User: What is the target?

Model: It is a bacterial Tim44-like domain-containing protein, possibly just one domain of it, and the binder is a nanobody. All structures here are modeled, and each verdict on binding is a prediction from those models rather than a measurement.

User: Here is the target: MRRDLDAYRHLLGDQLAREYEQHFAEMRQKGQINKLESIAVRAIEIIAAGSDGREDFVTLLLTANLLDYTVDDKSGELISGSMTTPVKFAEEWTWARSVGTQNWRLEGIKEA

And the starting nanobody: EVQLVESGGGLVQAGGSLRLSCVASGIIVSSSILAWYRQPPGNERDWVATIIGDLPIYADSVKGRFTVSRDNAKNTLYLQMNSLEPEDTATYYCWDTVLQIWGQGTLVTVSS

In silico complex, binder last:
């Protein structure tokens, strides 16, 4: 699932960054733009935490309501989704950092 | 012992501003996943904002009006609240998401 994380690319883990870039390339090739608008985040809750001795991991459940729709790049015509009816959105964000460091990076996103 | 102590609450007129502080001990603010919550009178606690690394995430009701920040030298998390509305009246709490530890709260009253 695509997320609007362009401004925060420095926080993405390498694998997730590659998957994100591939998704954008596919959308550009199709001449499509996916839009997430009117984002109303409701909660961020911890659901798992741990360490494997090399990395610390935290999984957060993010819940929100938002408009999720896709338009044609040239015409602006709606292809899918709704510009007016919000959908419920829930994802599990797994953040990681090397043990002994402070910098969290987003390593995985899973639809809840 | 981990402790979070909020301060800076008070009475303010609608349209006004306040800055809340959350002073931490026993944890390092810059390496923690910290949040602000608020509890309006007679209601449940509502999520306000979370900061993960450099990434702030805000509830829709406060986005554009509230800003989280840190002062690492003082081990302090801030909540700058601008354009306050009567609906912002609540006790505001600092929360460590991973350790699940609350501060004692600071009361903000916004008069019309």
């Amino acid at each position: 699932m695509r997320r609007d994380l362009d401004a925060y690319r420095h926080l993405l883990g390498d694998q997730l960054a590659r998957e994100y870039e591939q998704h954008f390339a596919e959308m550009r090739q199709k001449g499509q733009i996916n839009k997430l608008e009117s984002i109303a985040v409701r909660a961020i809750e911890i659901i798992a935490a741990g360490s494997d001795g090399r990395e610390d991991f935290v999984t957060l459940l993010l819940t929100a309501n938002l408009l999720d729709y896709t338009v044609d790049d040239k015409s602006g015509e709606l292809i899918s989704g709704s510009m007016t009816t919000p959908v419920k959105f829930a994802e599990e964000w797994t953040w990681a950092r090397s043990v002994g460091t402070q910098n969290w990076r987003l390593e995985g996103i899973k639809e809840a | 012992e981990v402790q979070l102590v909020e301060s800076g609450g008070g009475l303010v007129q609608a349209g006004g501003s306040l800055r809340l502080s959350c002073v931490a001990s026993g944890i390092i603010v810059s390496s923690s996943i910290l949040a602000w919550y608020r509890q309006p009178p007679g209601n449940e606690r509502d999520w306000v904002a979370t900061i993960i690394g450099d990434l702030p995430i805000y509830a829709d009701s406060v986005k554009g009006r509230f800003t989280v920040s840190r002062d690492n030298a003082k081990n302090t998390l801030y909540l700058q609240m601008n354009s306050l509305e009567p609906e912002d009246t609540a006790t505001y709490y600092c929360w460590d998401t991973v350790l699940q530890i609350w501060g004692q709260g600071t009361l903000v009253t916004v008069s019309s």

Where is the site?

Model: It lies mainly on the target's strands, including V41, I44, I46, V58, W93 and W95, flanked by a helix bearing L11 and a loop spanning Q102 to W104. Numbering is sequential along each chain, with no antibody scheme. Each mutant is compared with the parent, the best design so far.

User: What happens with S31N and V98L in the binder?

Model: Predicted affinity falls. In the parent, S31 in CDR1 makes a backbone hydrogen bond to target R97 and rests against Q102, while V98 in CDR3 touches target I46. Both replacements are larger, but the mutant has no reliable pose and neither can be blamed individually.

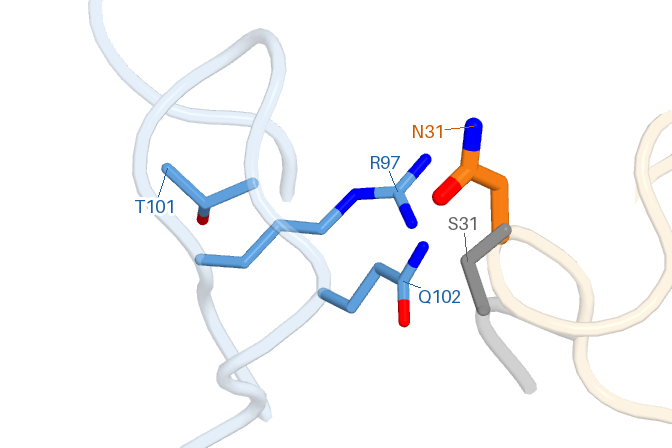
S31N near target R97, T101 and Q102, with the old side chain gray, the new one orange and target residues blue. In every panel, a dashed line is a polar contact in that particular model; the text counts only contacts that most of the models share.

User: What about S30R, L55F, P56E and V98T?

Model: They bring a large predicted loss. In CDR2, L55 lies against target Y8 and W95, and P56 against Y8, while S30 only grazes target Q102. Adding charge, bulk and polarity around mostly hydrophobic contacts may be costly, though no dependable placement emerges to show how.

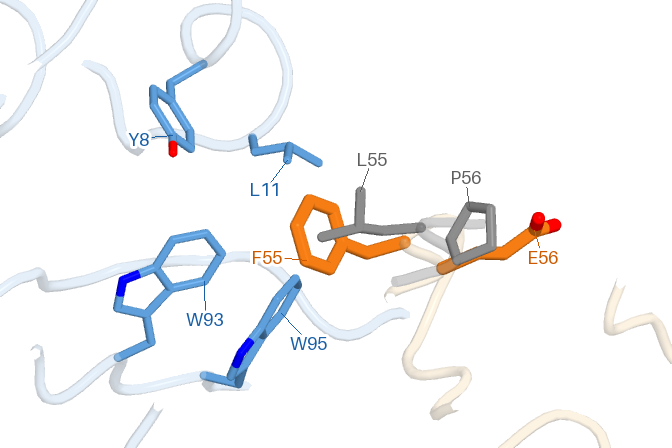
L55F and P56E with target Y8, L11, W93 and W95.

User: And T97A alone?

Model: The result is a predicted loss. Binder T97 in CDR3 only brushes target I46 and L60, and alanine removes its hydroxyl and methyl groups. Such faint contacts do not explain the drop, and the mutant's pose is uncertain.

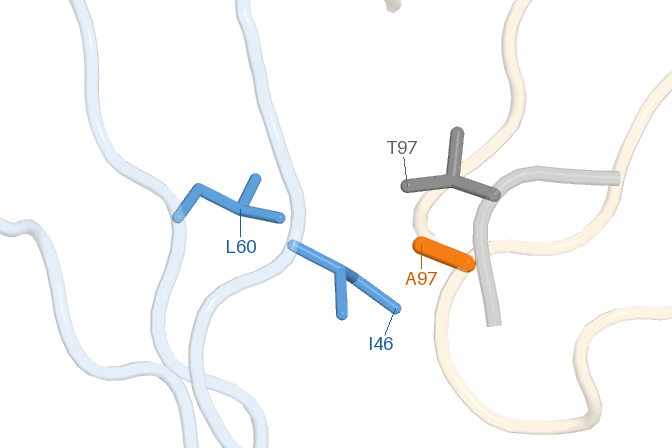
T97A beside target I46 and L60.

User: How do I33L and L55S fare?

Model: Predicted affinity falls sharply. Binder I33 in CDR1 sits against target W104, and leucine branches differently. Serine at 55 gives up the hydrocarbon that meets target Y8 and W95. Either could matter, and the model cannot place the mutant confidently.

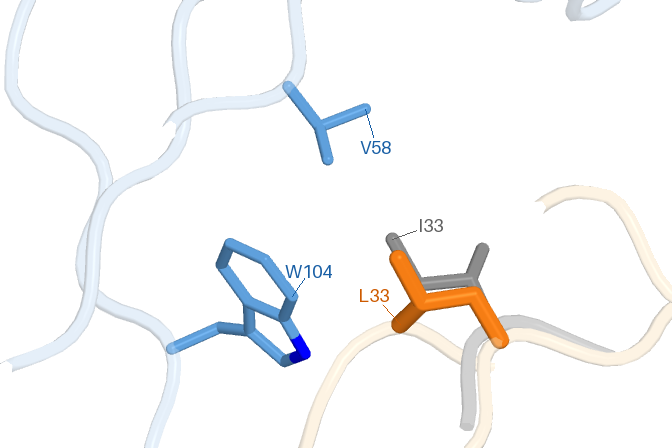
I33L near target V58 and W104, with the mutant overlaid on the parent's pose.

User: What does I52V do?

Model: It causes a large predicted loss, with no clear pose remaining. Binder I52 in CDR2 presses against target W95. Valine is only one carbon shorter, so the full reach of isoleucine to that ring appears to matter.

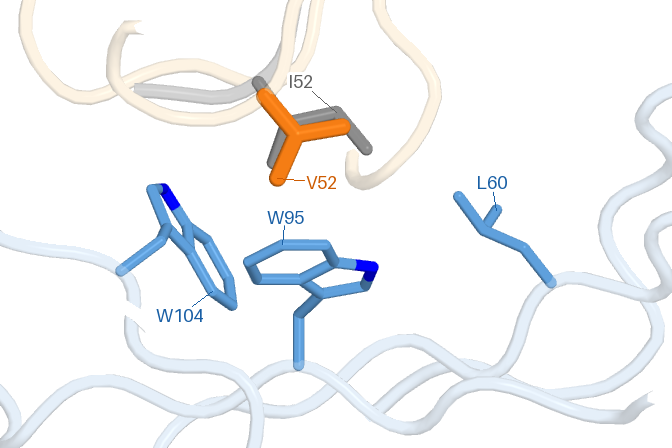
I52V with target L60, W95 and W104.

User: What about T50W, I52W, L55F and V98T?

Model: Predicted affinity falls steeply. In the parent, binder T50 meets target I44, I52 and L55 share target W95, and V98 meets I46. Three new aromatic side chains in CDR2 could overcrowd this surface, although that is a guess without a settled pose.

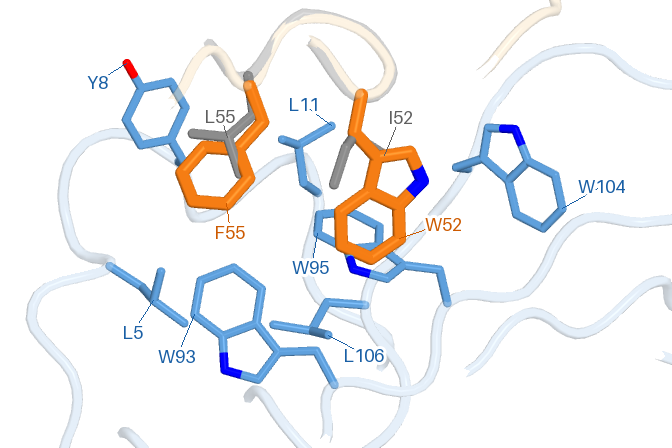
L55F and I52W overlaid on the parent's pose, near target Y8, L11, W93, W95 and W104.

User: And S30N, I52T, D54G and T97Y?

Model: A large loss is predicted, and the placement is unresolved. Binder S30, D54 and T97 hardly touch the target, whereas I52 leans on target W95. Threonine is shorter and more polar, making it the leading suspect given I52V, but it is not isolated here.

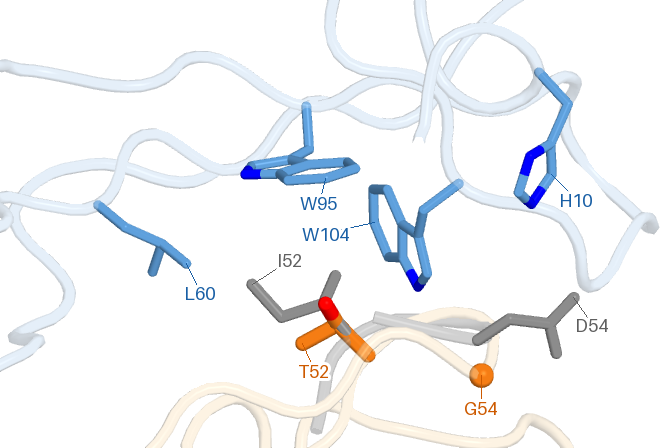
I52T and D54G overlaid on the parent's pose, with target H10, L60, W95 and W104.

User: What comes of G53N and P56I?

Model: Predicted affinity rises, and this mutant becomes the parent. Binder G53 in CDR2 has no lasting target contact, but asparagine reaches target L11, N103 and W104 and hydrogen-bonds to the W104 backbone. Isoleucine at 56 gives up proline's contact with target Y8. A small amide suits an accessible backbone, so N53 is the likelier contributor, though the changes come as a pair.

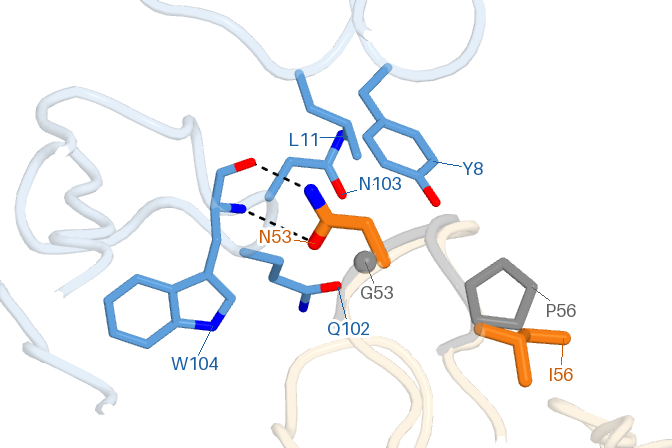
G53N and P56I with target Y8, L11, Q102, N103 and W104.

User: How does N53W compare?

Model: It gives a large predicted loss. Tryptophan cannot reproduce the compact amide that binder N53 presents to the target's W104 backbone, and it may be too bulky beside that loop. The model finds no convincing pose.

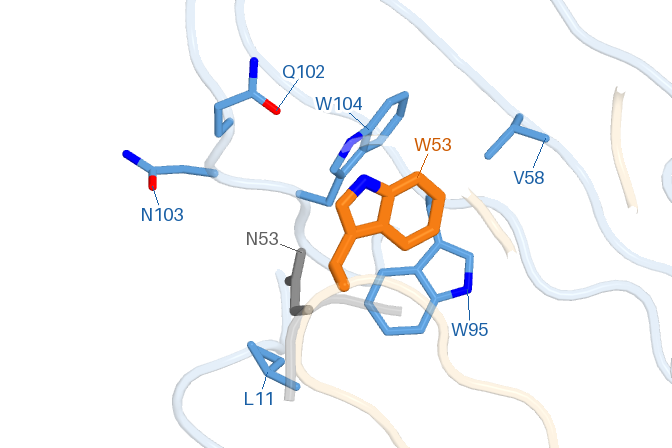
N53W among target L11, V58, W95, Q102, N103 and W104.

User: What about L55R and I57L?

Model: Predicted affinity falls a long way. Binder L55 now touches target Y8, L11 and W95, while I57 in CDR2 rests on target V41, I44 and W93. A charge in the first patch or altered branching in the second could be responsible. No trustworthy pose distinguishes them.

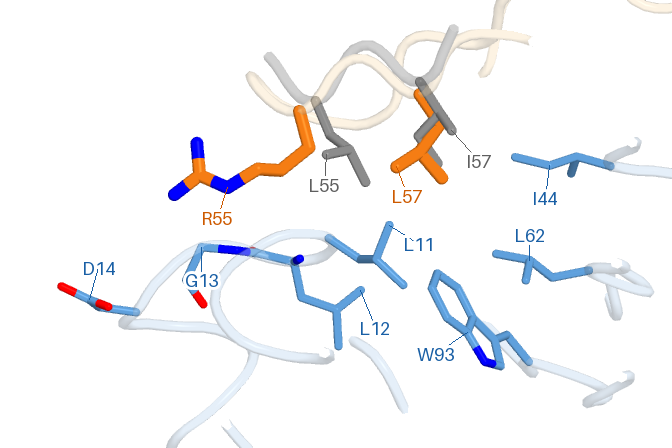
L55R and I57L near target L11, D14, I44, L62 and W93.

User: And T50V together with N53W?

Model: The predicted loss is large, again without a firm pose. Binder T50 only skims target I44 in this parent, and valine swaps its hydroxyl for a methyl. N53W is enough for such a drop by itself, so this says little about V50 except that it offers no rescue.

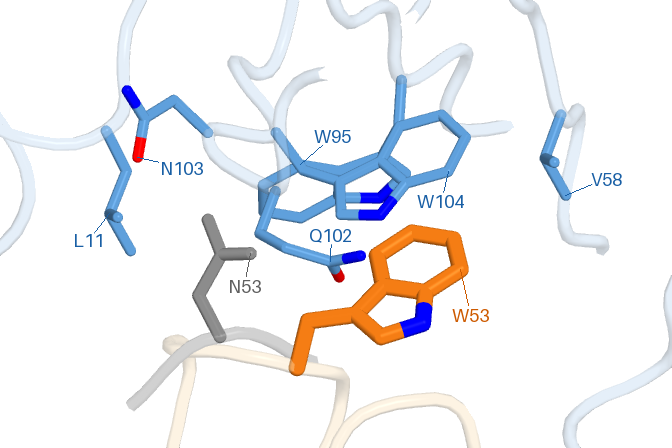
N53W with target L11, V58, W95 and the Q102 to W104 loop.

User: What does V98L do alone?

Model: It yields a predicted gain and is carried into the new parent. Binder V98 touches just target V58 here, while the longer leucine reaches G50, D56, V58 and W104, apparently filling that space better. Elsewhere, binder W95 and T97 settle against target I46 as Q100 leaves it, and binder D60 forms a backbone-to-backbone hydrogen bond with target V41. The earlier predicted loss with V98L may therefore reflect S31N or the different parent.

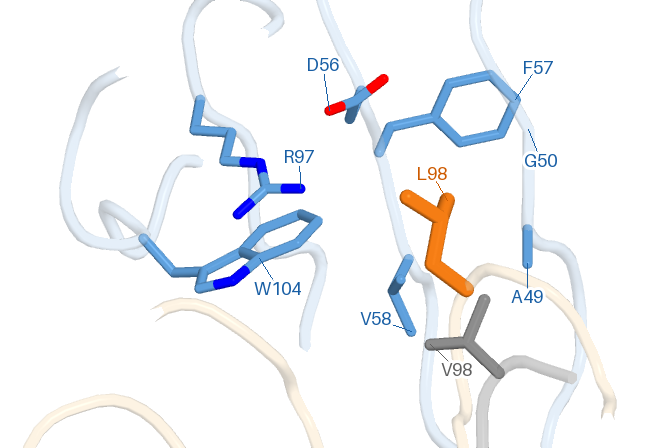
V98L near target G50, D56, V58, R97 and W104.

User: What happens with I33Y?

Model: Predicted affinity falls heavily. Binder I33 nestles against target V58 and W104, a hydrophobic spot suited to a compact branched side chain. Tyrosine's ring and hydroxyl probably do not fit, though the mutant's position is too uncertain to confirm it.

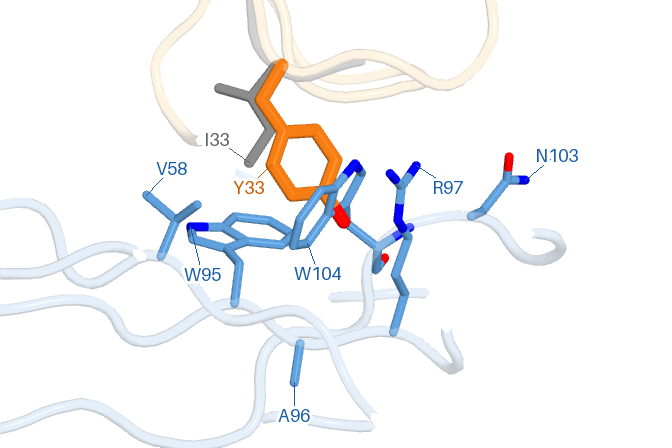
I33Y overlaid on the parent's pose, near target V58, W95, R97 and W104.

User: And S32R, I33G, Y58R and L98R?

Model: Together they produce a large predicted loss and no reliable pose. Glycine strips away the binder's I33 side chain, and arginine puts a charge where L98 lies, both against target V58 and W104. Binder S32 and Y58 have only glancing contacts, so disrupting that patch is the more plausible cause.

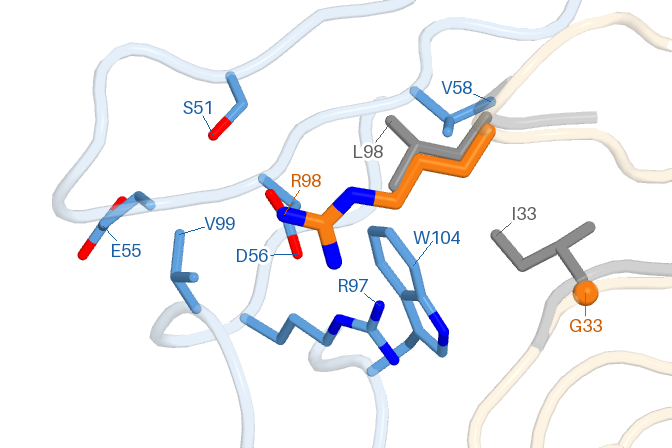
L98R and I33G overlaid on the parent's pose, near target E55, D56, V58, R97 and W104.

User: What about V29D?

Model: Predicted affinity falls. Binder V29 in CDR1 has no persistent target contact. Aspartate hydrogen-bonds to target Q102, and binder S31 adds a backbone bond to the same residue. However, binder I33 and T97 come off target V58, and binder W95 comes off I46. The new bonds at the rim seem not to repay the lost hydrophobic packing.

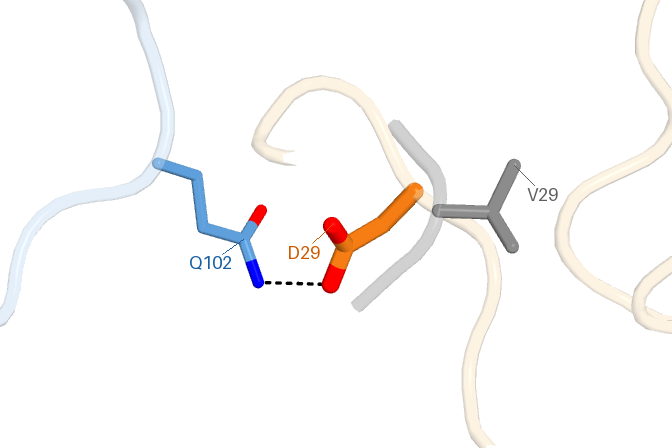
V29D beside target Q102.

User: How do S32G and T97A fare?

Model: Predicted affinity is essentially level, so the parent stays. Binder position 32 grazes target W104 as either serine or glycine. A97 keeps threonine's contact with target V58 but loses I46. Perhaps in compensation, binder I33 reaches target W95, and framework Y37 hydrogen-bonds to the backbone of target I44.

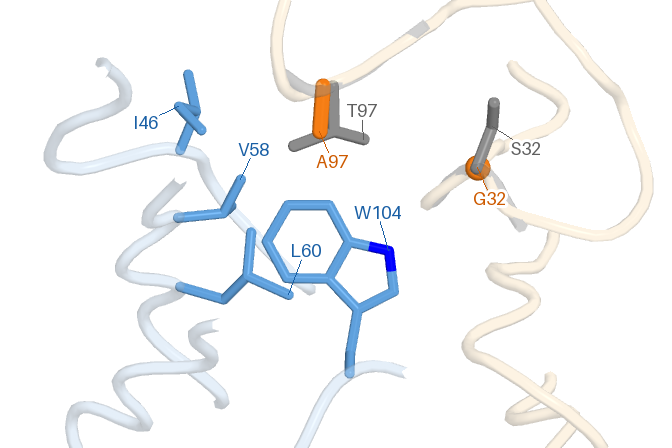
T97A and S32G with target I46, V58, L60 and W104.

User: What about N53E, L55Y, Y58F and T97L?

Model: A large predicted loss follows, with the pose left in doubt. Glutamate lacks the hydrogen-bond donor that binder N53 can offer the target's W104 backbone. Tyrosine adds bulk where L55 meets target L11 and W95, as does leucine where T97 meets I46 and V58. Binder Y58 scarcely touches target V41. The individual effects cannot be separated.

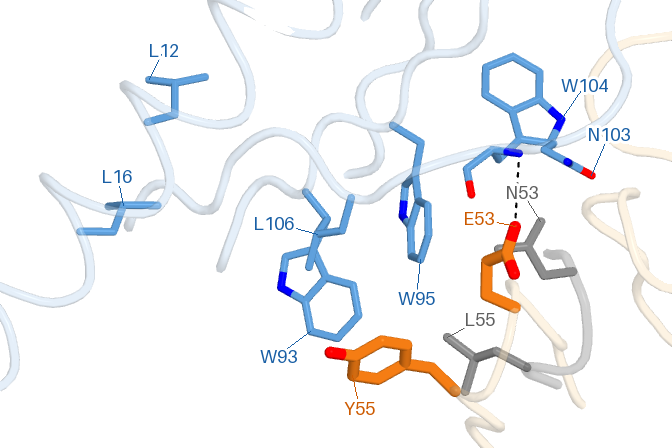
L55Y and N53E near target L12, W93, W95, N103 and W104.

User: And T97A alone on this parent?

Model: Predicted affinity holds about steady, and the parent is kept. Binder A97 again retains target V58 and releases I46, and the new contacts from binder I33 and Y37 reappear, so they do not require S32G. The same change is a predicted loss in the starting design, showing that its effect depends on the surrounding sequence.

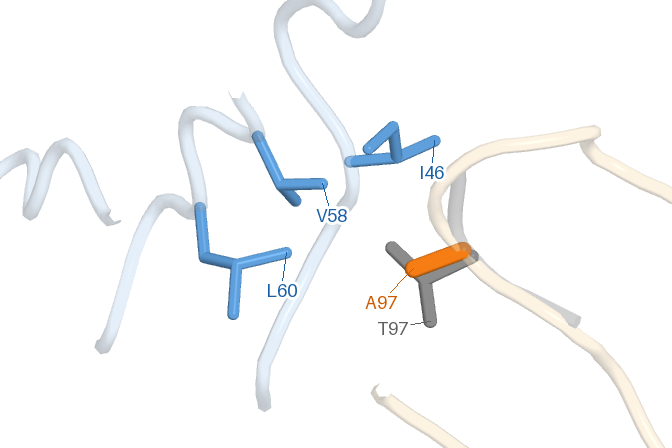
T97A with target I46, V58 and L60.

User: What comes of I28S, S32Y, L55A and T97A?

Model: This is a predicted gain, and the mutant replaces the parent. Binder position 28 makes no steady contact before or after, and Y32 lightly touches target R97 as well as W104. A55 gives up leucine's packing on target L11 and W95, only brushing L11, and binder I52 loses target W104. A97 brings the same contact shifts as before. Since T97A alone is neutral, the gain presumably involves the other changes, but the contacts do not explain it.

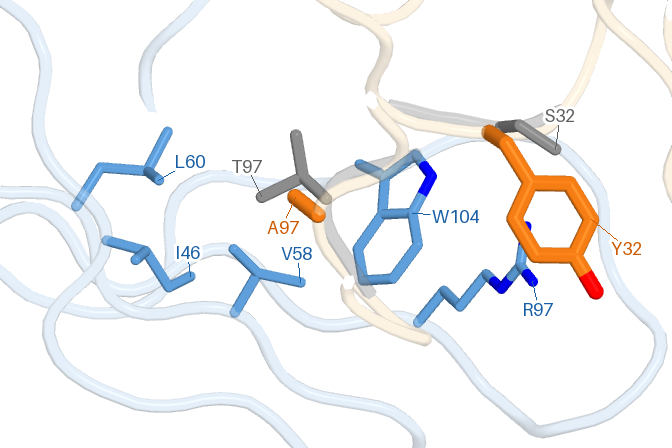
T97A and S32Y with target I46, V58, L60, R97 and W104.

User: Which design is best overall?

Model: That last mutant, which carries I28S, S32Y, G53N, L55A, P56I, T97A and V98L. It has a confidently modeled interface and a large predicted gain over the start.

Its sequence is: EVQLVESGGGLVQAGGSLRLSCVASGISVSSYILAWYRQPPGNERDWVATIINDAIIYADSVKGRFTVSRDNAKNTLYLQMNSLEPEDTATYYCWDALLQIWGQGTLVTVSS

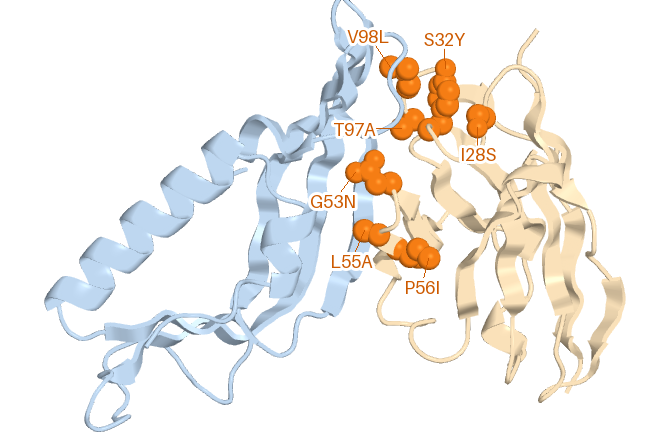
The final complex, with the target pale blue, the binder pale orange and side chains that differ from the start as orange spheres.

User: So what does this target want from a binder?

Model: The predictions favor closely fitted hydrophobic side chains across its strands. The strongest evidence is for isoleucine at binder 52 against target W95, and for isoleucine at 33 and leucine at 98 against target V58 and W104. Binder W47 and I57 cover target V41 and I44, and binder W95 covers I46, although none of these is tested alone.

Polar contacts in the best model mostly engage the target's backbone: binder N53 with W104, Y37 with I44, and D60 with V41. The backbone of binder S31 also bonds to target R97 and W104. Position 53 appears to suit a small amide, while 55 and 97 tolerate alanine in the final sequence.

The predictions argue against shortening binder I52, putting large aromatics at 33 or 53, and trading hydrophobic packing for hydrogen bonds at the rim, as V29D does. Arginine at 55 or 98 also looks unfavorable, though it appears only alongside other changes.